This set of questions concerns the nucleotidyltransferase-like protein from Ignicoccus and a two-helix minibinder designed against it.

Target sequence: MTFTLDDLIYVMKKLQEAGLDAVIIGGTSVELEARNKKFSGDLDLFPTNHYALVEEDFFRTIADEEGWEYGHTGLGTPKMVAKGPKNEVEIEFYDNIMDFYVPDEILNEAKTVEIKGVKIKKVSPEDYVVLKSRSEDPEAISIIRGVKALADSGKITLNVRKIKERLELFPETDVPLMKKRLKEAGIDV
Starting binder sequence: NEKEEKFIEKIDKLFEKQEKYIDRRIEEAEEKLEKVKKKKDDDDDDDDDDDEFEEEIEILELLIEKLKNQRKNFNEMKEKIIKEYKEKQKKKQ

Structure prediction before any mutation:
Amino acid sequence: MTFTLDDLIYVMKKLQEAGLDAVIIGGTSVELEARNKKFSGDLDLFPTNHYALVEEDFFRTIADEEGWEYGHTGLGTPKMVAKGPKNEVEIEFYDNIMDFYVPDEILNEAKTVEIKGVKIKKVSPEDYVVLKSRSEDPEAISIIRGVKALADSGKITLNVRKIKERLELFPETDVPLMKKRLKEAGIDV
Amino acid sequence: NEKEEKFIEKIDKLFEKQEKYIDRRIEEAEEKLEKVKKKKDDDDDDDDDDDEFEEEIEILELLIEKLKNQRKNFNEMKEKIIKEYKEKQKKKQ
């Protein structure tokens, strides 16, 4: 499943007009940093002015008004299939629940990029890698290796010292497993 | 107000489900750890496998520690979410 930059901008603008503030926390954040014009997979958003798990009426209303399909992620948070100008965009909204965790500092320090007049907040590649290193997803290590490969080829900058510093945002009990996964992916912190 | 009370009620129910989920995760990880330790003890003649058992044991022990810490902090996490919701509602008004 792929979508274009125009699809991303359209969907993000519609969400913002509905009153949603959110940060891109998934792979789209790295694809934007690499200046890709096509994006693969889902658009993963962390709302900062609404709680996705308990304010379902807000999210359902957006989907109903836009004519977008509405559903739920495996965590029980809202999921939508938005209609972009060229492609459908599968949007997943997240909260800190179960084993999923995004520190406030990452959300508050998210980078704002402006594309065709639309302001979009996203995590840095370093923060994406750190968040992914906490995941028990069996593909997480492979995904981190892919980000490192983009940095090695010069398509993005990935600061290993910053990755080490960002681990300090997590509870001490999370960090050992995150470090093991980062090292397995070729990032020795 | 009524909107705030509904939010708090939903958060309470969500954390009840979360508590059961984490308790089950801890129990499953502890059970798996016990099985791996037993397999290591029963497999005396294969020294090459000791590194694999020791790695799996280390990962399970780290996971258990992470989950227990998460469980210990449930009330603080719930209170933080409710506080942030209340603060964000005040700014909208």

The structures here are computed, and so is every verdict on binding, which rests on how a structure prediction model rated the interface; nothing was measured.

Q: Is it true, as my colleague thinks, that the variant with leucine 14 to lysine, glutamine 18 to asparagine, tyrosine 21 to phenylalanine and leucine 62 to aspartate is predicted to bind the target more poorly than the starting design? In helix 1 of the binder, Leu14 packs on target Leu53 and Ile97, Gln18 packs on Ile97 and Met98 and hydrogen-bonds to the backbone of Met98, and Tyr21 packs on Met98 and hydrogen-bonds to Asp99. In helix 2, Leu62 packs on Pro176 and Leu177.

A: Yes, your colleague is right: it is predicted to bind far worse, and the starting design stays the best so far. The model finds no placement it trusts, so there are no new contacts to read. A likely reason is that two leucines in greasy contacts become charged, though the four substitutions cannot be separated.

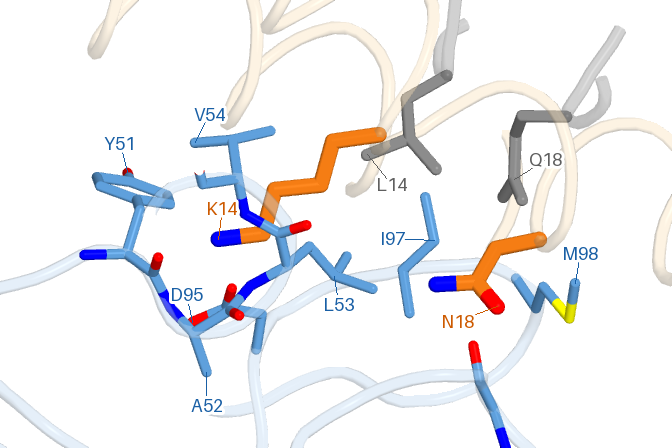
Leucine 14 to lysine and glutamine 18 to asparagine, laid onto the earlier design's pose near target Leu53, Ile97 and Met98; old side chains are gray, new ones orange and target residues blue. The close-ups each come from a single predicted structure, whose polar contacts are dashed; some don't hold up in repeat predictions, and the text doesn't count them.

Q: Characterise the predicted binding outcome of leucine 62 to asparagine with glutamate 84 to arginine. Both sit in helix 2 of the binder: Leu62 packs on target Pro176 and Leu177, while Glu84 hydrogen-bonds to Tyr51 and lies near the like-charged Asp104.

A: Severely impaired binding, by prediction, so the starting design is kept. Again no reliable pose emerges. Arginine would remove the like charge beside Asp104, so the polar asparagine in a hydrophobic contact is perhaps the likelier problem, but the pair was never split.

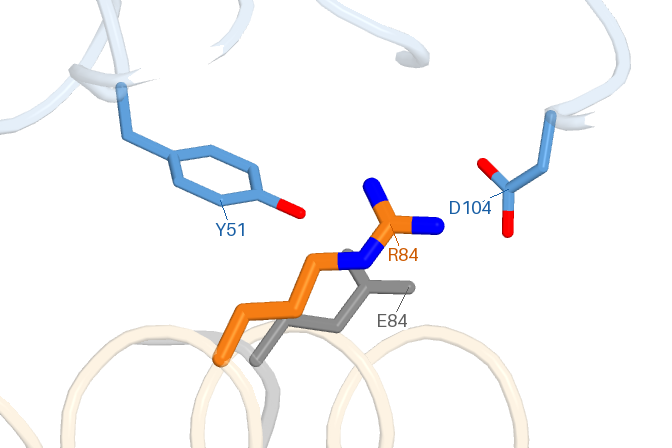
Glutamate 84 to arginine, laid onto the earlier design's pose, with target Tyr51 and Asp104.

Q: Would the variant with isoleucine 59 to threonine and lysine 88 to methionine be preferred over the best design so far for engaging the target? In helix 2 of the binder, Ile59 packs on target Leu177 and Lys180, and Lys88 hydrogen-bonds to the backbone of Thr48.

A: Yes, it is predicted to bind better, and both substitutions are carried forward. Thr59 keeps only a marginal touch on Leu177 and Lys180, whereas Met88 packs on Asn49 and Tyr51. The gain may come from methionine's hydrophobic contact with the tyrosine, since the contacts at 59 weaken.

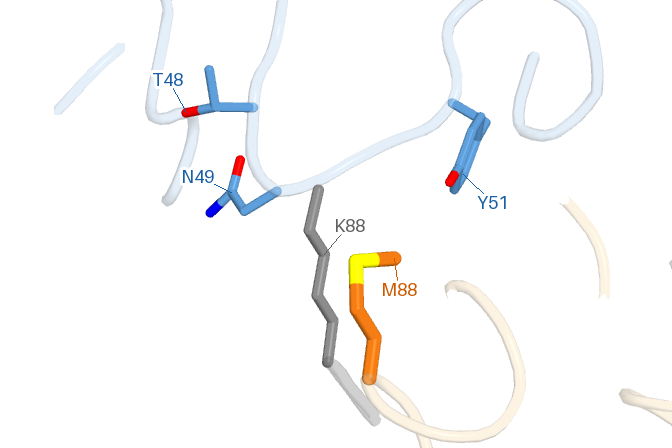
Lysine 88 to methionine, with target Thr48, Asn49 and Tyr51.

Q: Identify the predicted impact on binding strength of glutamine 18 to valine, leucine 67 to phenylalanine, glutamine 70 to asparagine and lysine 80 to arginine. Binder Gln18 packs on target Ile97 and Met98; it and Gln70 each hydrogen-bond to the backbone of Met98. Leu67 only grazes Asp99, and Lys80 forms a salt bridge with Asp104.

A: Binding strength is predicted to fall sharply, and the variant is dropped. Val18 keeps its packing but cannot make the hydrogen bond. Phe67 packs on Asp99 and Glu136, Asn70 hydrogen-bonds to Asp99, and Arg80 has no steady partner. Lost polar contacts may contribute, but with others gained, the contacts don't fully explain so large a drop.

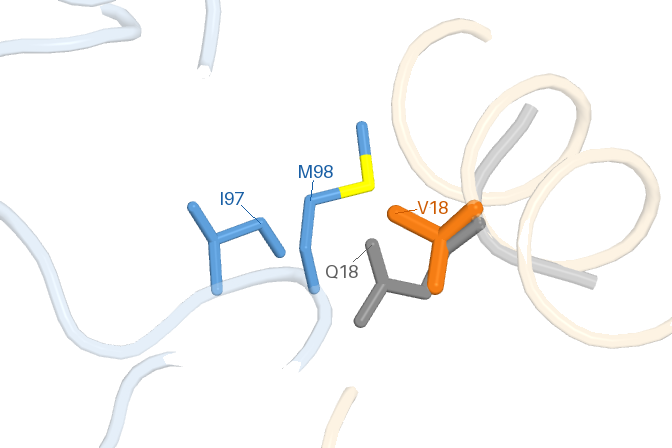
Glutamine 18 to valine, with target Ile97 and Met98.

Q: We are deciding which designs to keep, so may I ask whether the variant with glutamine 18 to tyrosine, arginine 25 to lysine, glutamine 70 to threonine and glutamate 84 to lysine should bind the target worse than the best design so far? Binder Gln18 and Gln70 make the contacts just described, Arg25 forms salt bridges with target Asp99 and Glu136, and Glu84 hydrogen-bonds to Tyr51 near Asp104.

A: No, it should bind better, by prediction, and all four substitutions are carried forward. The binder shifts on the target. Tyr18 now packs on Leu75 and Met98 and hydrogen-bonds to the backbone of Leu75; Thr70 packs on Asp99, and Lys84 on Tyr51 and Val54. Lys25 loses its partners, but Lys10 gains a salt bridge with Glu56. Tyrosine's larger aromatic surface is a plausible contributor, not an isolated cause.

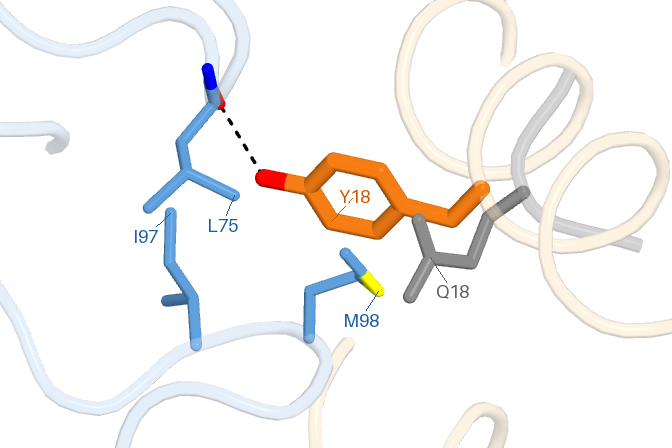
Glutamine 18 to tyrosine, with the old binder laid onto the new pose, beside target Leu75, Ile97 and Met98.

Q: Is it true, as my colleague thinks, that leucine 63 to methionine with threonine 70 to serine gives a variant predicted to bind more poorly than the best design so far? In helix 2 of the binder, Leu63 packs on target Leu177 and Thr70 on Asp99.

A: Yes, worse by prediction, so the best design is unchanged. Both new residues keep their old contacts. The differences lie in helix 1, where Tyr18 loses its hydrogen bond to Leu75 while Tyr21 and Ile22 come off Met98. Why such mild substitutions would cause this isn't clear from the contacts.

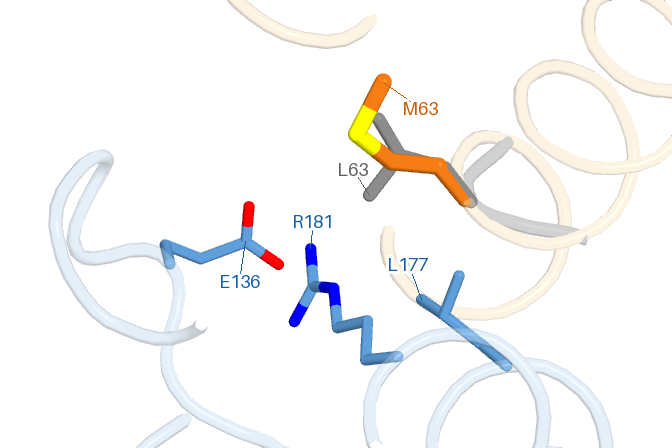
Leucine 63 to methionine, with target Glu136, Leu177 and Arg181.

Q: Characterise the predicted binding outcome of leucine 62 to glutamate with isoleucine 81 to glutamate. In helix 2 of the binder, Leu62 packs on target Pro176 and Leu177, and Ile81 on Leu53.

A: Badly impaired binding is predicted, and the substitutions are discarded. The model has no dependable pose to offer. Putting negative charge at two hydrophobic contacts is the probable reason, with the share of each unknown.

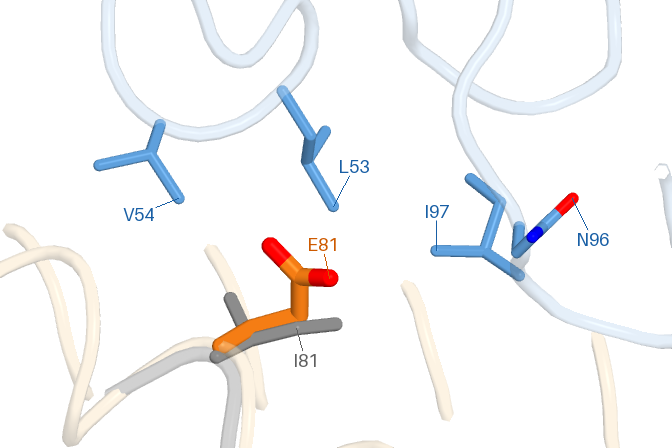
Isoleucine 81 to glutamate, laid onto the earlier design's pose, with target Leu53, Val54 and Ile97.

Q: Would the variant with lysine 32 to arginine and lysine 66 to methionine be preferred over the best design so far? Binder Lys32, in helix 1, has no steady contact. Lys66, in helix 2, forms a salt bridge with target Glu136, hydrogen-bonds to the backbone of Arg134 and packs on Arg134 and Asp174, yet lies close to the like charges of Arg134 and Arg181.

A: No; neither is predicted to bind better, and the best design stands. Arg32 still touches nothing steadily. Met66 packs on Asp174 and Leu177. Losing the salt bridge may be offset by escaping two like charges and gaining a hydrophobic contact.

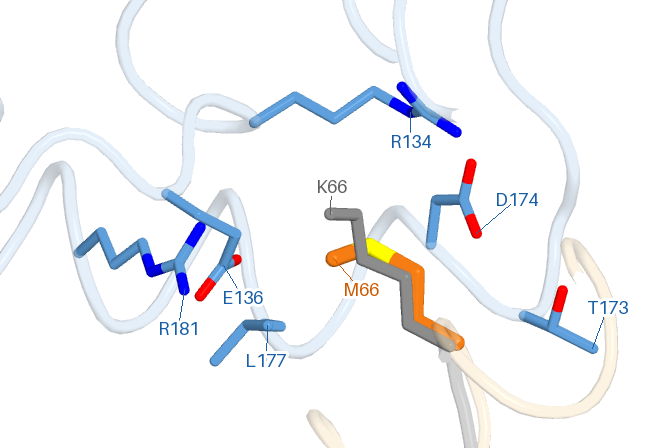
Lysine 66 to methionine, with target Arg134, Glu136, Asp174, Leu177 and Arg181.

Q: Identify the predicted impact on binding strength of lysine 10 to glutamate, tyrosine 18 to glutamine, glutamate 65 to lysine and lysine 66 to methionine. Binder Lys10 forms a salt bridge with target Glu56, Tyr18 packs on Leu75 and Met98 and hydrogen-bonds to the backbone of Leu75, Glu65 packs on Thr173, and Lys66 is as before.

A: Binding strength is predicted to decrease, so nothing is carried forward. Glu10 finds no partner, Gln18 keeps only Met98, Lys65 just grazes Thr173, and Met66 packs on Asp174 and Leu177. A likely factor is the charge reversal at 10, which sets glutamate near the acidic Glu56; the smaller residue at 18 may add to it.

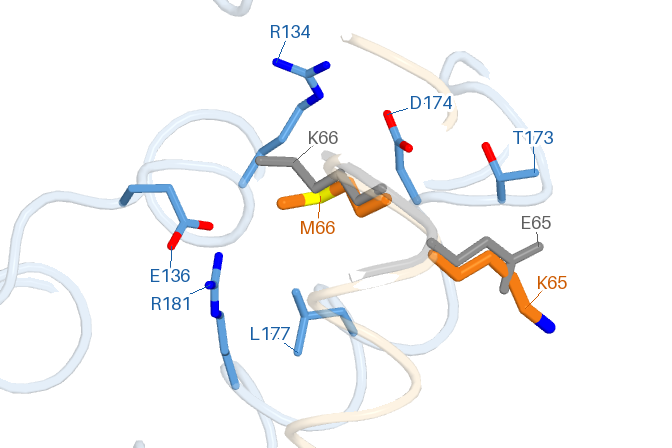
Lysine 66 to methionine and glutamate 65 to lysine, with target Arg134, Glu136, Thr173, Asp174 and Leu177.

Q: For the same keep-or-drop decision, should the variant with phenylalanine 7 to leucine, lysine 10 to arginine, leucine 14 to isoleucine and lysine 84 to valine bind worse than the best design so far? Binder Phe7 packs on target Val54, Lys10 pairs with Glu56, Leu14 packs on Leu53 and Gly76, and Lys84 packs on Tyr51 and Val54.

A: Yes, worse by prediction, and the best design is retained. Arg10 keeps the salt bridge and adds hydrogen bonds to His72 and the backbone of Gly76. Leu7 and Ile14, however, make only glancing contacts, and Val84 keeps Tyr51 alone. Weaker hydrophobic packing probably outweighs the gains at 10.

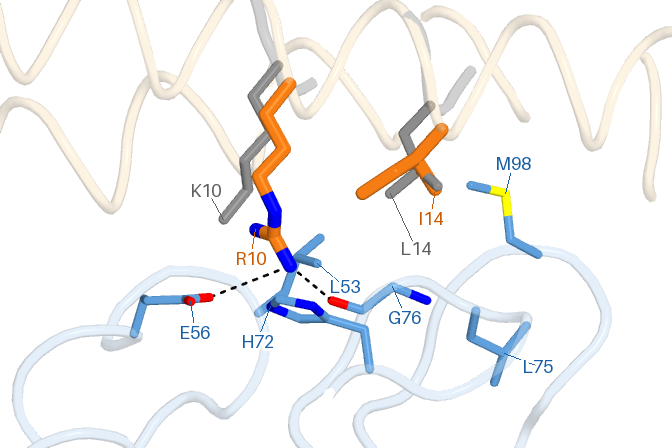
Lysine 10 to arginine and leucine 14 to isoleucine, with target Leu53, Glu56, His72 and Gly76.

Q: Does my colleague have it right that isoleucine 11 to asparagine with phenylalanine 74 to threonine is predicted to weaken binding relative to the best design so far? Binder Ile11, in helix 1, packs on target Leu53; Phe74, in helix 2, packs on Met98.

A: Yes, and by a large margin; the best design remains in place. Neither Asn11 nor Thr74 holds a steady contact, and Tyr18 leaves Leu75. The likely reason is the loss of hydrophobic side chains from two greasy contacts, though either could matter more.

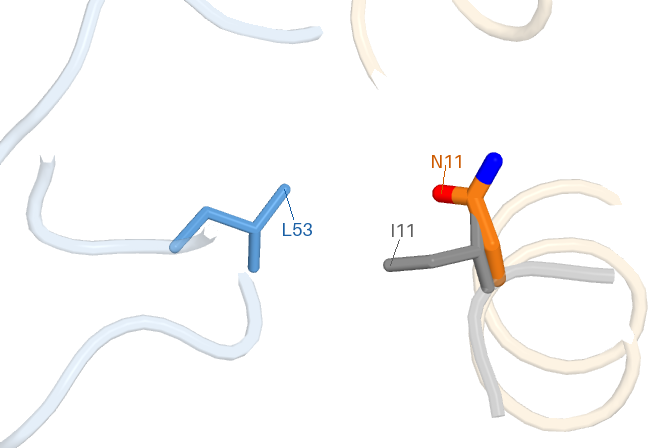
Isoleucine 11 to asparagine, with target Leu53.

Q: Characterise the predicted binding outcome of leucine 14 to phenylalanine, leucine 62 to tyrosine, isoleucine 81 to leucine and tyrosine 85 to phenylalanine. Binder Leu14 packs on target Leu53 and Gly76, Leu62 on Pro176 and Leu177, Ile81 on Leu53, and Tyr85 on Val54.

A: Strongly impaired binding, according to the prediction, and the group is rejected. No trustworthy pose results. All four replacements can make hydrophobic contacts, so polarity is an unlikely culprit; the larger rings at 14 and 62 may simply not fit.

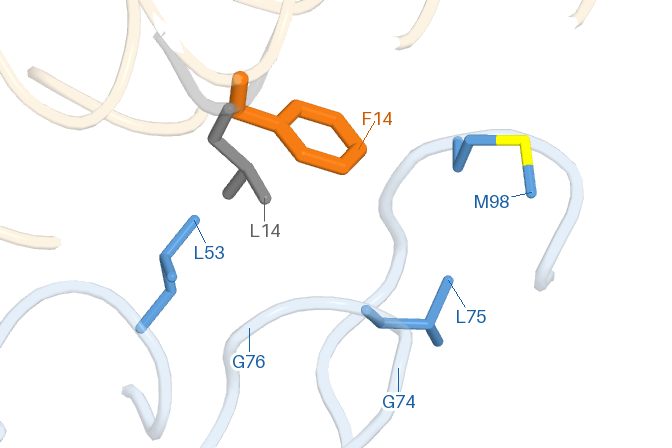
Leucine 14 to phenylalanine, laid onto the earlier design's pose, with target Leu53, Leu75 and Gly76.

Q: Would the variant with isoleucine 11 to leucine, glutamate 58 to threonine, lysine 84 to aspartate and methionine 88 to phenylalanine be preferred over the best design so far? Binder Ile11 packs on target Leu53, Glu58 forms a salt bridge with Lys180, Lys84 packs on Tyr51 and Val54, and Met88 packs on Glu55.

A: No, the best design so far is predicted to bind far better and is kept. Phe88 packs on Val54 and Glu55, but Thr58 has no steady contact, and Leu11 and Asp84 barely reach their old partners. Losing the charge pair with Lys180 and the long side chain at 84 may both contribute.

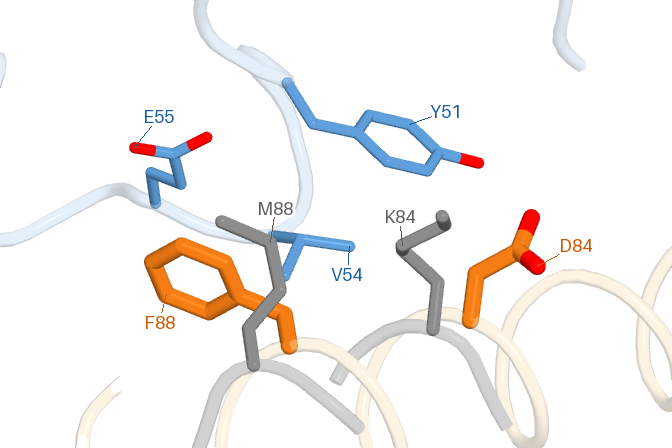
Methionine 88 to phenylalanine and lysine 84 to aspartate, with target Tyr51, Val54 and Glu55.

Q: Identify the predicted impact on binding strength of isoleucine 11 to leucine with glutamate 52 to lysine. Binder Ile11 packs on target Leu53; Glu52 has no steady contact.

A: Binding strength is predicted to be essentially unaffected, so the best design is not replaced. Leu11 touches Leu53 only lightly, and Lys52 still contacts nothing steadily. Leucine is similar in size and greasiness to isoleucine, which probably explains the tolerance.

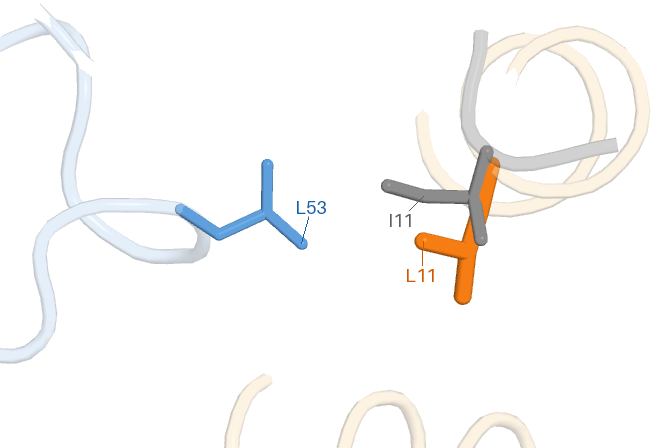
Isoleucine 11 to leucine, with target Leu53.

Q: Should the variant with lysine 66 to methionine and asparagine 75 to aspartate bind the target worse than the best design so far? Binder Lys66 has the mixed contacts described earlier, with Glu136 attracting and Arg134 and Arg181 repelling; Asn75 has no steady contact.

A: No, about the same, by prediction, and the best design holds. Met66 again packs on target Asp174 and Leu177, and Asp75 stays free of steady contacts. Hydrophobic contact seems able to stand in for the lysine's mixed charge interactions.

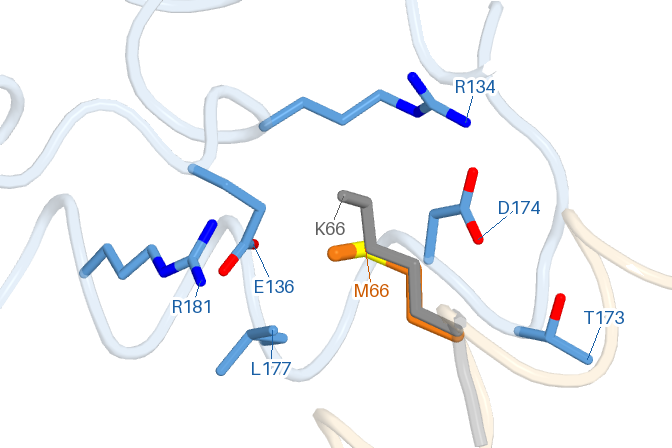
Lysine 66 to methionine, with target Arg134, Glu136, Asp174, Leu177 and Arg181.

Q: Which design is the overall best?

A: It is the one carrying isoleucine 59 to threonine, lysine 88 to methionine, glutamine 18 to tyrosine, arginine 25 to lysine, glutamine 70 to threonine and glutamate 84 to lysine. It is predicted to bind far better than the starting design, with a confidently modelled interface.

Final binder sequence: NEKEEKFIEKIDKLFEKYEKYIDRKIEEAEEKLEKVKKKKDDDDDDDDDDDEFEEEIETLELLIEKLKNTRKNFNEMKEKIIKKYKEMQKKKQ

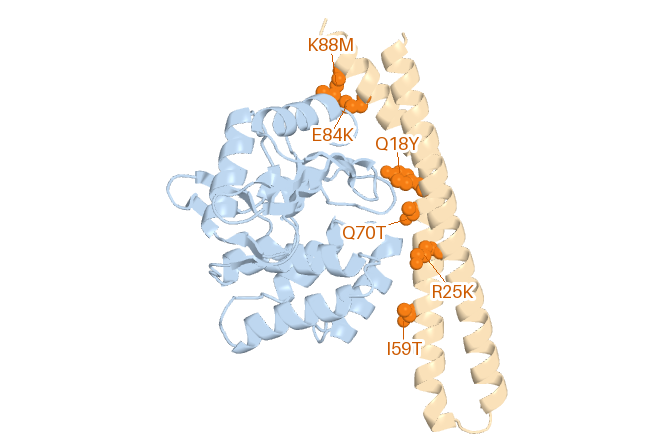
The whole final complex, target pale blue and binder pale orange, with the side chains that differ from the start as orange spheres.

Q: What does this target want from a binder?

A: The predictions favor two helices with a hydrophobic core and charges at its edges. In helix 1, Phe7, Ile11, Leu14, Tyr18, Tyr21 and Ile22 cover target Leu53, Val54, Leu75, Gly76 and Met98. Position 11 accepts leucine but probably not asparagine. Position 14 seems best left as leucine, since lysine, isoleucine and phenylalanine all appear in losing groups, and 18 appears to suit tyrosine. In helix 2, Leu62 and Leu63 meet Pro176 and Leu177, while Phe74, Met77, Ile81, Tyr85 and Met88 extend the contact toward Met98, Leu53 and Glu55.

Around that core, a positive residue at 10 suits Glu56, and Glu55 and Glu58 pair with Lys180. Lysine works at 84, and 66 tolerates either lysine or methionine. What to avoid is polar or charged side chains in the core, above all at 62, where aspartate, asparagine, glutamate and even tyrosine all sit in variants predicted to do far worse. Those substitutions always came with others, so the warning is strong but not proven.